# A helical minibinder against the gliding motility lipoprotein GldH

The target was the gliding motility lipoprotein GldH from Persicobacter. The site posed a problem of mixed chemistry: its strands displayed aromatic and aliphatic side chains among hydroxyls, amides and a lysine, beside loops rich in charge. A binder had to cover the nonpolar groups while giving partners to the polar groups it took away from water.

Target sequence: MKRLKFCLLACMALAFFACDSGQVYEAMHKFEGQKWEDEDAPKFDFSIPDPGQEYNVACLIRNTLQYPKHNIYLTYTLEDSTGQVLDSQLLKKDLFDPVTGRPLGTGIGDIFDHEFMLKEHFKFPQRGGYRLKLQQFVRNEETSLPEIVAVGIRVSKSN

Starting design, a 72-residue minibinder: NDEEEFGNEESRERFLDQVEAGVPVLMHMARKKGVKPKDFTLTDEEKEEFKRKFGFTSKMLEESLKELHELQ

The predicted pose of the binder on its target:
């Protein structure tokens, strides 16, 4: 009985792994208490195996339906292994429609996932390690964003 | 052509979005320095670094700083 159930779980796990074609890196950073403090700047370290290949880099955000704002202000900073900044942008992104208040992400229940493209068809200057840092900023004197479950990045080959 | 007019309007919207997003970054910088938003300033070198890092124009940064100084 247990061996049959184990075989079924193993088959499902194998099918899952077969769907990762083209992805180089994906990671999420979960926030304790679903609260993103401005001093908590998650860092994502990844490797580029082929600098002749073009890549897409996306920012991932997971929020709850209880998120109290329509948008989020954030920066990303892309660095090479020496800490040299290759690219950095300041972004305002909508998590809810500012007119209707409807959630803009995808999800089931009260959790919504967003994917925001940061770089498309991007060539990294050399093989090796890179770091992308995400940092949120709040207007006025607030320092935290409630109801942010996790943030992350995805790096994939461009087609 | 209508595409040029829409492009100019989209340019204005991007300008306003960048000015808006600049304010919380400057607020964070002021807090790290222990300076009240109304008193926060950047040196000429810091302004050039901010502009280069975030693709800001001088006008965008000036407007962000103005808005920061007017926050209550």
């Amino acid at each position: 009985m247990k061996r049959l159930k184990f075989c079924l779980l193993a088959c499902m796990a194998l099918a899952f792994f077969a769907c990762d074609s083209g992805q180089v890196y994906e990671a999420m950073h979960k926030f304790e208490g679903q609260k993103w403090e401005d001093e908590d700047a998650p860092k994502f370290d990844f490797s580029i195996p082929d600098p002749g290949q073009e890549y897409n880099v996306a920012c991932l955000i997971r929020n709850t339906l209880q998120y109290p704002k329509h948008n989020i202000y954030l920066t990303y900073t892309l660095e090479d292994s020496t800490g040299q900044v290759l690219d950095s942008q300041l972004l305002k992104k909508d998590l809810f429609d500012p007119v209707t208040g409807r959630p803009l992400g995808t999800g089931i229940g009260d959790i919504f996932d967003h994917e925001f493209m940061l770089k498309e068809h991007f060539k990294f200057p050399q093989r090796g390690g890179y770091r992308l840092k995400l940092q949120q900023f709040v207007r006025n004197e607030e320092t935290s964003l409630p109801e942010i479950v996790a943030v992350g990045i995805r790096v994939s080959k461009s087609n | 052509n209508d595409e040029e007019e829409f492009g100019n309007e989209e340019s204005r919207e991007r300008f306003l979005d960048q000015v808006e997003a600049g304010v919380p970054v400057l607020m964070h910088m002021a807090r790290k320095k222990g300076v009240k938003p109304k008193d926060f300033t950047l040196t000429d070198e810091e302004k050039e670094e901010f502009k280069r890092k975030f693709g800001f124009t001088s006008k965008m940064l000036e407007e962000s700083l103005k808005e920061l100084h007017e926050l209550q």

Nothing was tested at the bench, and all structures and binding effects described here were computed.

In the starting design, the binder's first helix lay across target Y73, L90 and F137, flanked by salt bridges to target K92 and D38. Its second helix met the strand carrying target S88 to L90, and its third supplied a salt bridge to target R139. Each variant was compared with its parent, the best design up to that point. Mutated positions always refer to the binder.

## 1. Positions 28 and 54

The mutations H to S at position 28 and F to H at position 54 together made predicted binding far stronger. In the first helix, H28 had hydrogen-bonded to target D38 and touched F137, whereas the small serine hardly reached either.

In the second helix, F54 had rested against target T75, Q89 and L90. Histidine kept a flat ring against T75 and L90, reached F137 and added a hydrogen bond to T75, while its backbone paired with that of L90. New hydrogen bonds also joined binder Q18 to the target's L90 backbone, and binder K53 to target S88 and Q135. This network plausibly outweighed the loss at position 28, though the variant could not separate the two mutations. It became the parent.

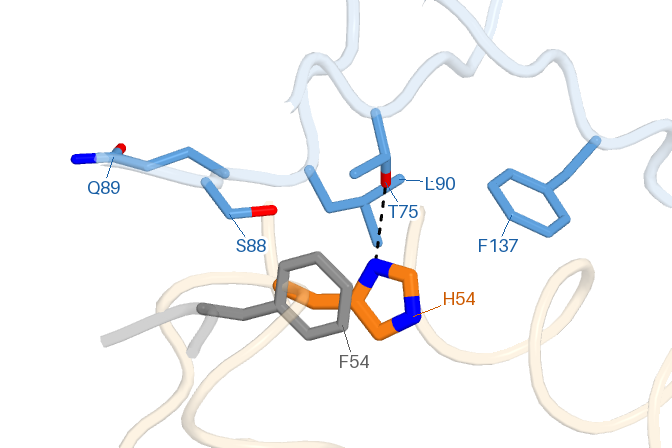
F to H at position 54, with the old side chain in gray, the new one in orange, and target T75, S88, Q89, L90 and F137 in blue. Throughout, dashed lines are the polar contacts of just the one model drawn; a bond that most other predictions lack is treated as absent in the text.

## 2. Positions 24 and 54

With P to A at position 24 and H to F at position 54, predicted binding was far weaker. Alanine in the first helix touched the same target residues as proline had: Y73, F137, V138 and R139. Phenylalanine, lacking polar ring atoms, gave up the hydrogen bond to T75, along with the backbone pairing to L90 and the contact with F137. Binder K53 also lost its bond to target Q135. The contacts pointed toward position 54, but this pair alone could not settle the cause. The parent was kept.

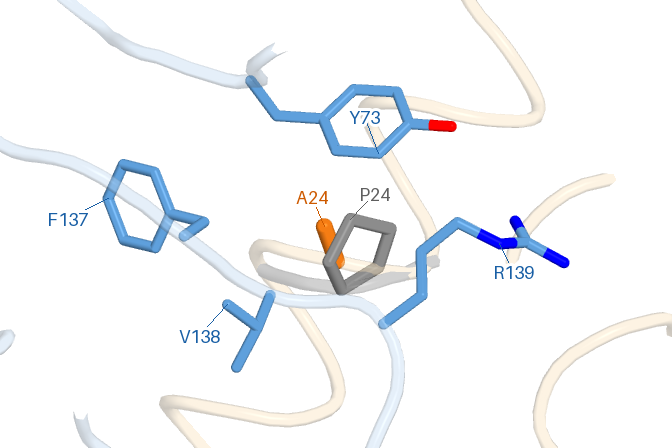
P to A at position 24, with target Y73, F137, V138 and R139.

## 3. Position 21

Changing A to I at position 21 left predicted binding far weaker. A21 had fitted its methyl group against target Y73 and L90, and the isoleucine variant could not be placed reliably on the target. The surroundings were nonpolar, but probably too tight for a larger, branched side chain. Alanine stayed.

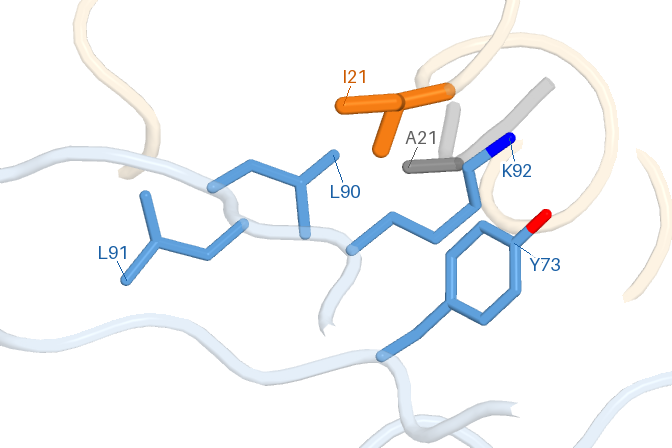
A to I at position 21, with target Y73, L90, L91 and K92.

## 4. Position 24

On its own, P to A at position 24 gave stronger predicted binding. Alanine kept the contacts with target Y73, F137 and R139 and lost the one with V138, while binder E20 came to rest against R139. Proline lacks the amide hydrogen that a helix uses, so alanine may have allowed a more regular helix.

This variant became the parent. It differed from variant 2 only at position 54, which traced that earlier loss to the replacement of histidine by phenylalanine.

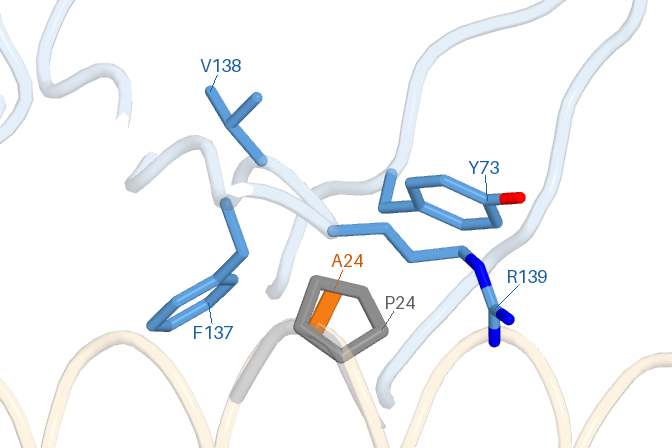
P to A at position 24, beside target Y73, F137, V138 and R139.

## 5. Positions 27 and 55

Combining M to S at position 27 with G to N at position 55 weakened predicted binding. M27, in the first helix, had lain along target R139 and N140. Serine gained a hydrogen bond to the R139 backbone but no longer reached N140. In the loop after the second helix, asparagine touched target Q89, which glycine had only grazed. Either the lost methionine surface or the lost flexibility of glycine could have been responsible, and neither mutation was retained.

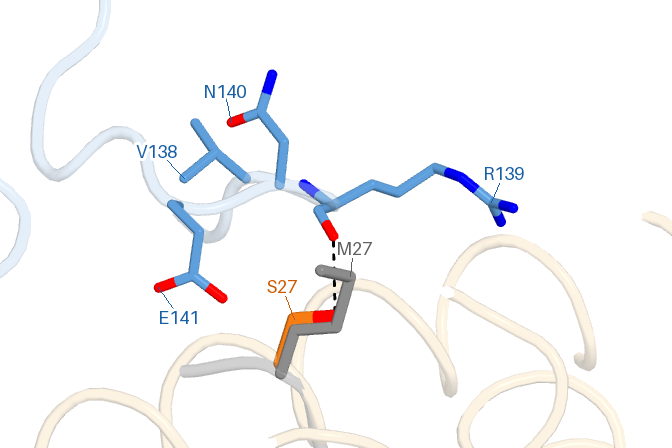
M to S at position 27, with target V138, R139, N140 and E141.

## 6. Position 20

Predicted binding was far weaker after E to N at position 20. In the first helix, E20 had formed a salt bridge with target K92 and a hydrogen bond with Y73, and its backbone had bonded to R139. The shorter, neutral asparagine still touched Y73 and R139 but made none of these bonds. Hydrogen bonds from binder Q18, K53 and H54 disappeared too, suggesting that glutamate helped to position the wider interface. The parent stood.

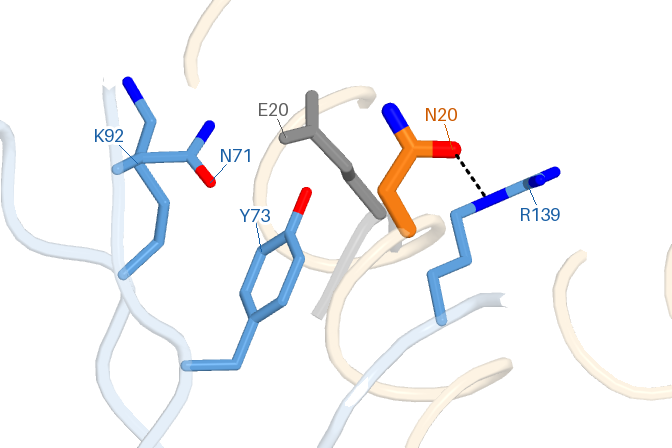
E to N at position 20, with target N71, Y73, K92 and R139.

## 7. Positions 22 and 31

The pair G to M at position 22 and R to T at position 31 produced far weaker predicted binding, and no dependable binding geometry emerged. In the parent's first helix, G22 had just skimmed target L90, while R31 had formed a salt bridge with D38 and touched T143. Methionine may have crowded the strand, and threonine had neither the charge nor the reach of arginine. Their separate effects were unknown, and both were dropped.

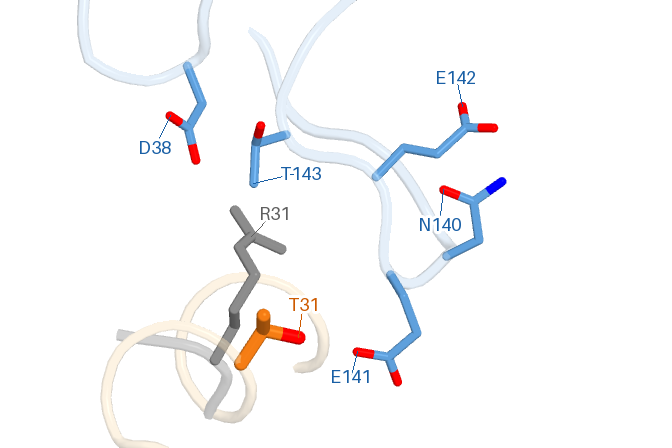
R to T at position 31, with the variant laid onto the parent's pose beside target D38 and N140 to T143.

## 8. Position 14

Replacing R with Y at position 14 left predicted binding about the same. The arginine, in the first helix, had made no consistent contact with the target, and tyrosine only brushed Q89. The position seemed too peripheral for an aromatic ring to bury useful surface. The parent was unchanged.

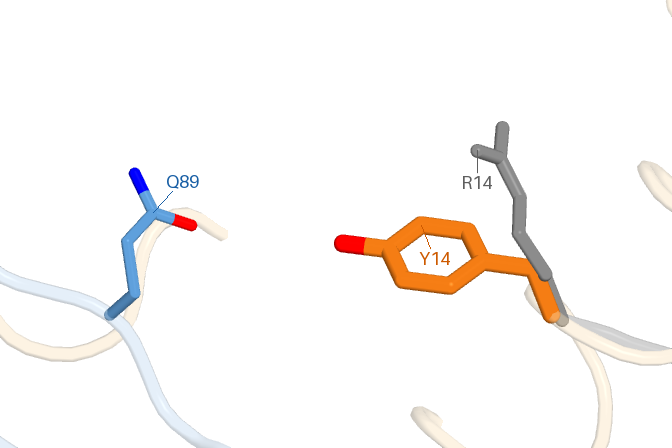
R to Y at position 14, with target Q89.

## 9. Position 53

The mutation K to R at position 53 made little difference to predicted binding. Like lysine, arginine in this second-helix position hydrogen-bonded to target Q135 and, through its backbone, to S88. One long, cationic donor apparently served as well as another, and lysine remained.

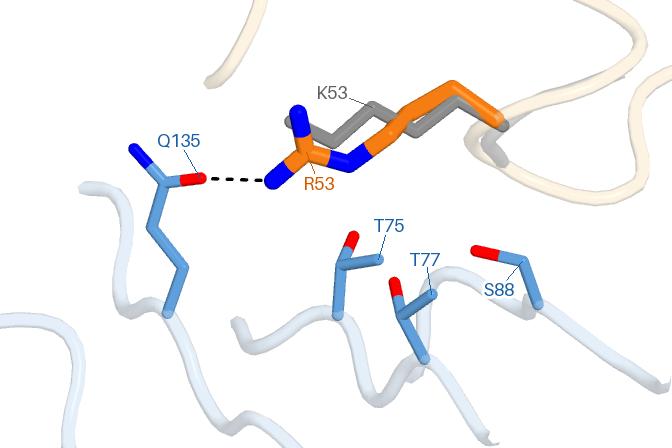
K to R at position 53, with target T75, T77, S88 and Q135.

## 10. Position 53

Predicted binding was essentially unchanged by K to Y at position 53. Tyrosine preserved the bonds to target S88 and Q135 and laid its ring against T75 and T77, although the contacts did not explain why this extra surface brought no gain. Positive charge appeared dispensable here. The variant was not carried forward.

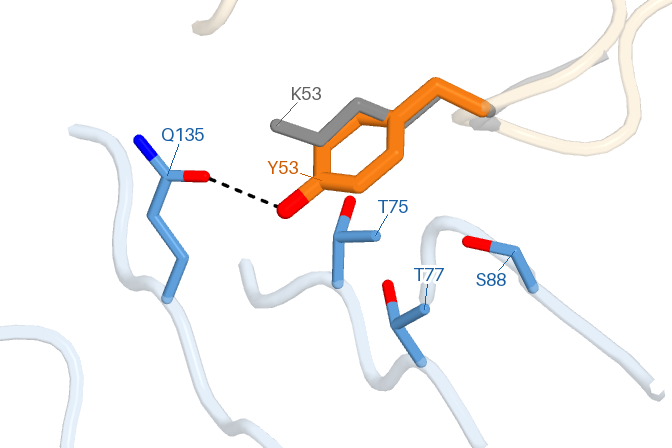
K to Y at position 53, with target T75, T77, S88 and Q135.

## 11. Position 20

Substituting E with W at position 20 made predicted binding far weaker, and the binder's placement became uncertain. The indole could not replace the carboxylate's pairing with target K92, and it was probably also too bulky for the space between Y73, K92 and R139. Glutamate was kept.

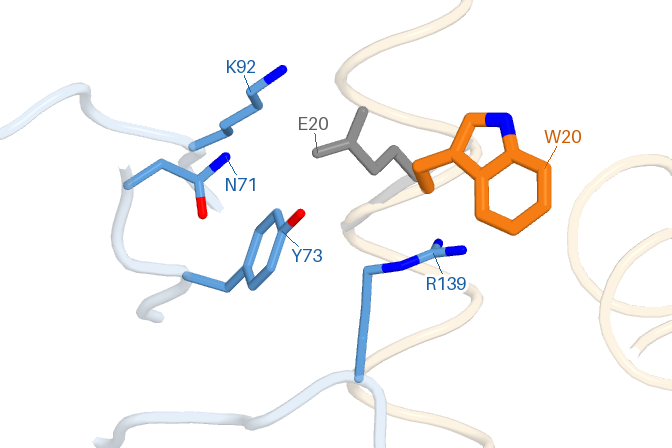
E to W at position 20, with the variant laid onto the parent's pose beside target N71, Y73, K92 and R139.

## 12. Position 20

For E to I at position 20, the result was far weaker predicted binding. Isoleucine made none of the glutamate's polar bonds and scarcely met target Y73. Further along the helix, binder V23 lost contact with target R139, and binder A24 with F137. A hydrocarbon side chain seemed poorly matched to this polar spot, and the parent was retained.

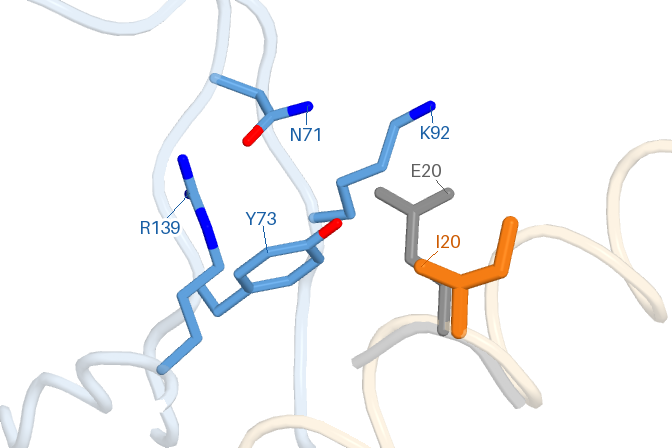
E to I at position 20, with target N71, Y73, K92 and R139.

## 13. Positions 20 and 56

Together, E to S at position 20 and F to I at position 56 yielded weaker predicted binding. Serine lost the salt bridge to target K92, but kept the hydrogen bond to Y73 and the backbone bond to R139, and added another to R139. In the binder's loop, isoleucine touched target L90 as phenylalanine had.

The decline was milder than with N, W or I at position 20, perhaps because the hydroxyl preserved part of the polar network. The share due to position 56 was unresolved, and neither mutation was adopted.

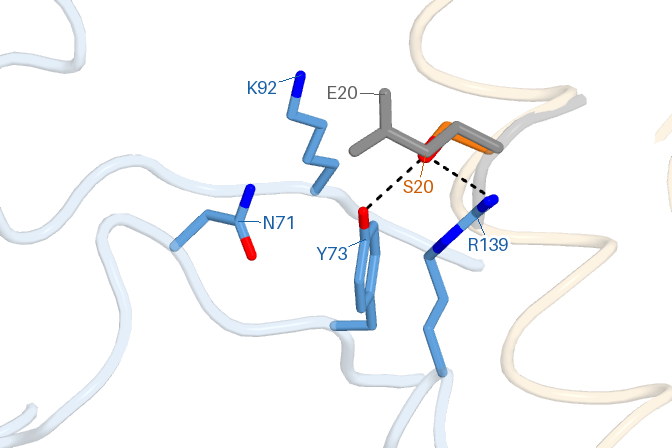
E to S at position 20, with target N71, Y73, K92 and R139.

## 14. Positions 18 and 22

Introducing Q to Y at position 18 and G to L at position 22 led to far weaker predicted binding. Tyrosine lost the glutamine's hydrogen bond to the target's L90 backbone, while leucine pressed against L90 where glycine had hardly touched it. Binder K53 lost its bonds to target S88 and Q135, and binder H54 its bond to T75. Added bulk on the first helix may have displaced the second from the strands, although neither mutation was examined alone. The parent stayed.

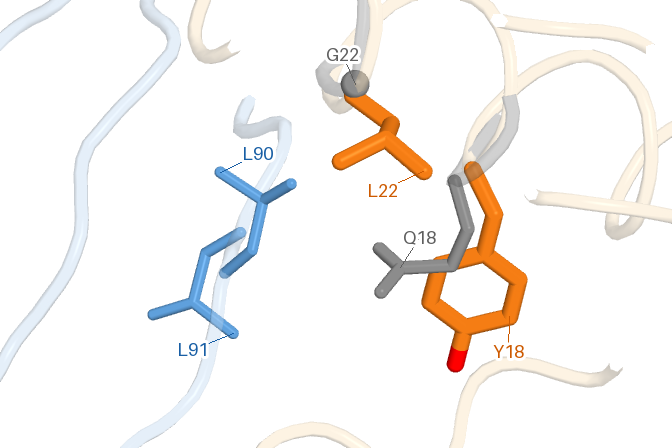
Q to Y at position 18 and G to L at position 22, with target L90 and L91.

## 15. Position 17

Predicted binding became far weaker with D to Y at position 17. The first-helix aspartate had formed a salt bridge with target K92. Tyrosine still touched that lysine and hydrogen-bonded to its backbone, but offered no countercharge, and binder Q18 lost its bond to target L90. The new hydrogen bond was apparently a poor exchange for the ion pair, so aspartate was retained.

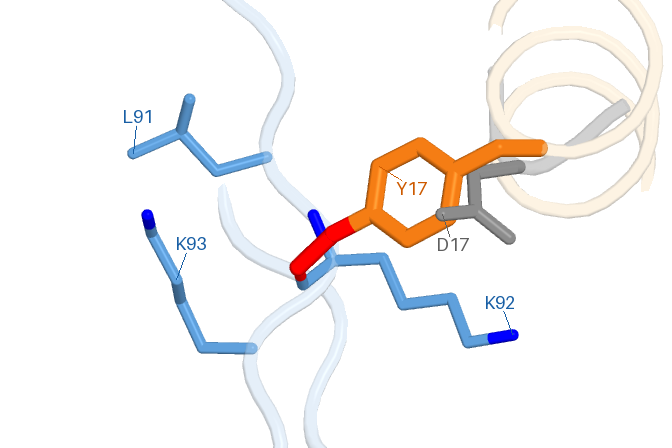
D to Y at position 17, with target L91, K92 and K93.

## 16. Position 56

Exchanging F for W at position 56 gave far weaker predicted binding. Both rings contacted target L90 from the binder's loop. With tryptophan, however, the hydrogen bonds from binder Q18, K53 and H54 to target L90, Q135 and T75, respectively, were lost. The larger ring probably shifted the binder, and new contacts with target L91 and F137 did not compensate. Phenylalanine remained.

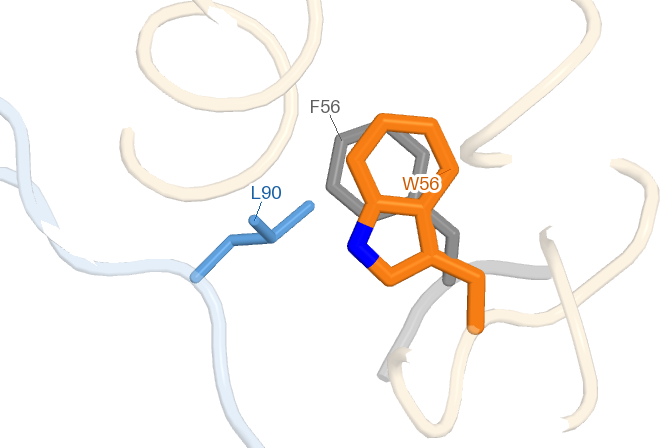
F to W at position 56, with target L90.

## The final design

Variant 4 was the best overall, carrying P to A at position 24, H to S at position 28 and F to H at position 54. Its predicted binding was far stronger than that of the starting design, and its interface was modelled with confidence.

Final sequence: NDEEEFGNEESRERFLDQVEAGVAVLMSMARKKGVKPKDFTLTDEEKEEFKRKHGFTSKMLEESLKELHELQ

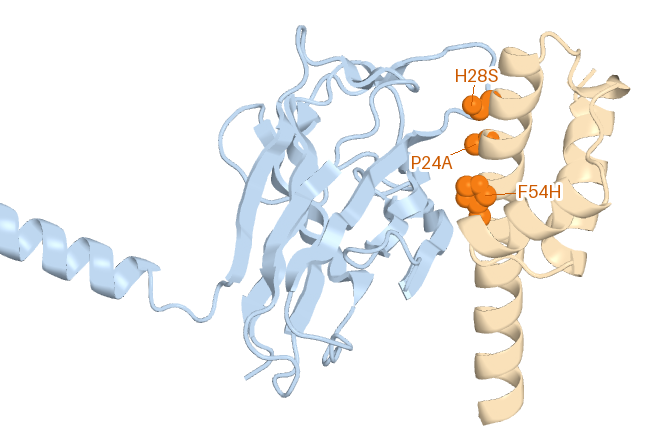
The final complex, with the target in pale blue, the binder in pale orange, and side chains that differ from the start as orange spheres.

## What the target asked of a binder

The predictions favored a close-fitting nonpolar center over target Y73, L90 and F137, with alanine at binder positions 21 and 24 and phenylalanine, rather than tryptophan, at 56. Around it they favored specific polar partners: acidic D17 and E20 for target K92, with E20 also bonding to Y73, and histidine at 54 for target T75 and the L90 backbone. Binder Q18, G22, M27, R31 and G55 were changed only in pairs, so the case for keeping each was less direct, and the separate value of S28 was unknown. Positions 14 and 53 tolerated the substitutions tried.

The changes to avoid, by these predictions, were removing the acids beside target K92, returning position 54 to phenylalanine, and adding bulk around target L90, where a larger side chain could make contact while the surrounding hydrogen bonds came apart.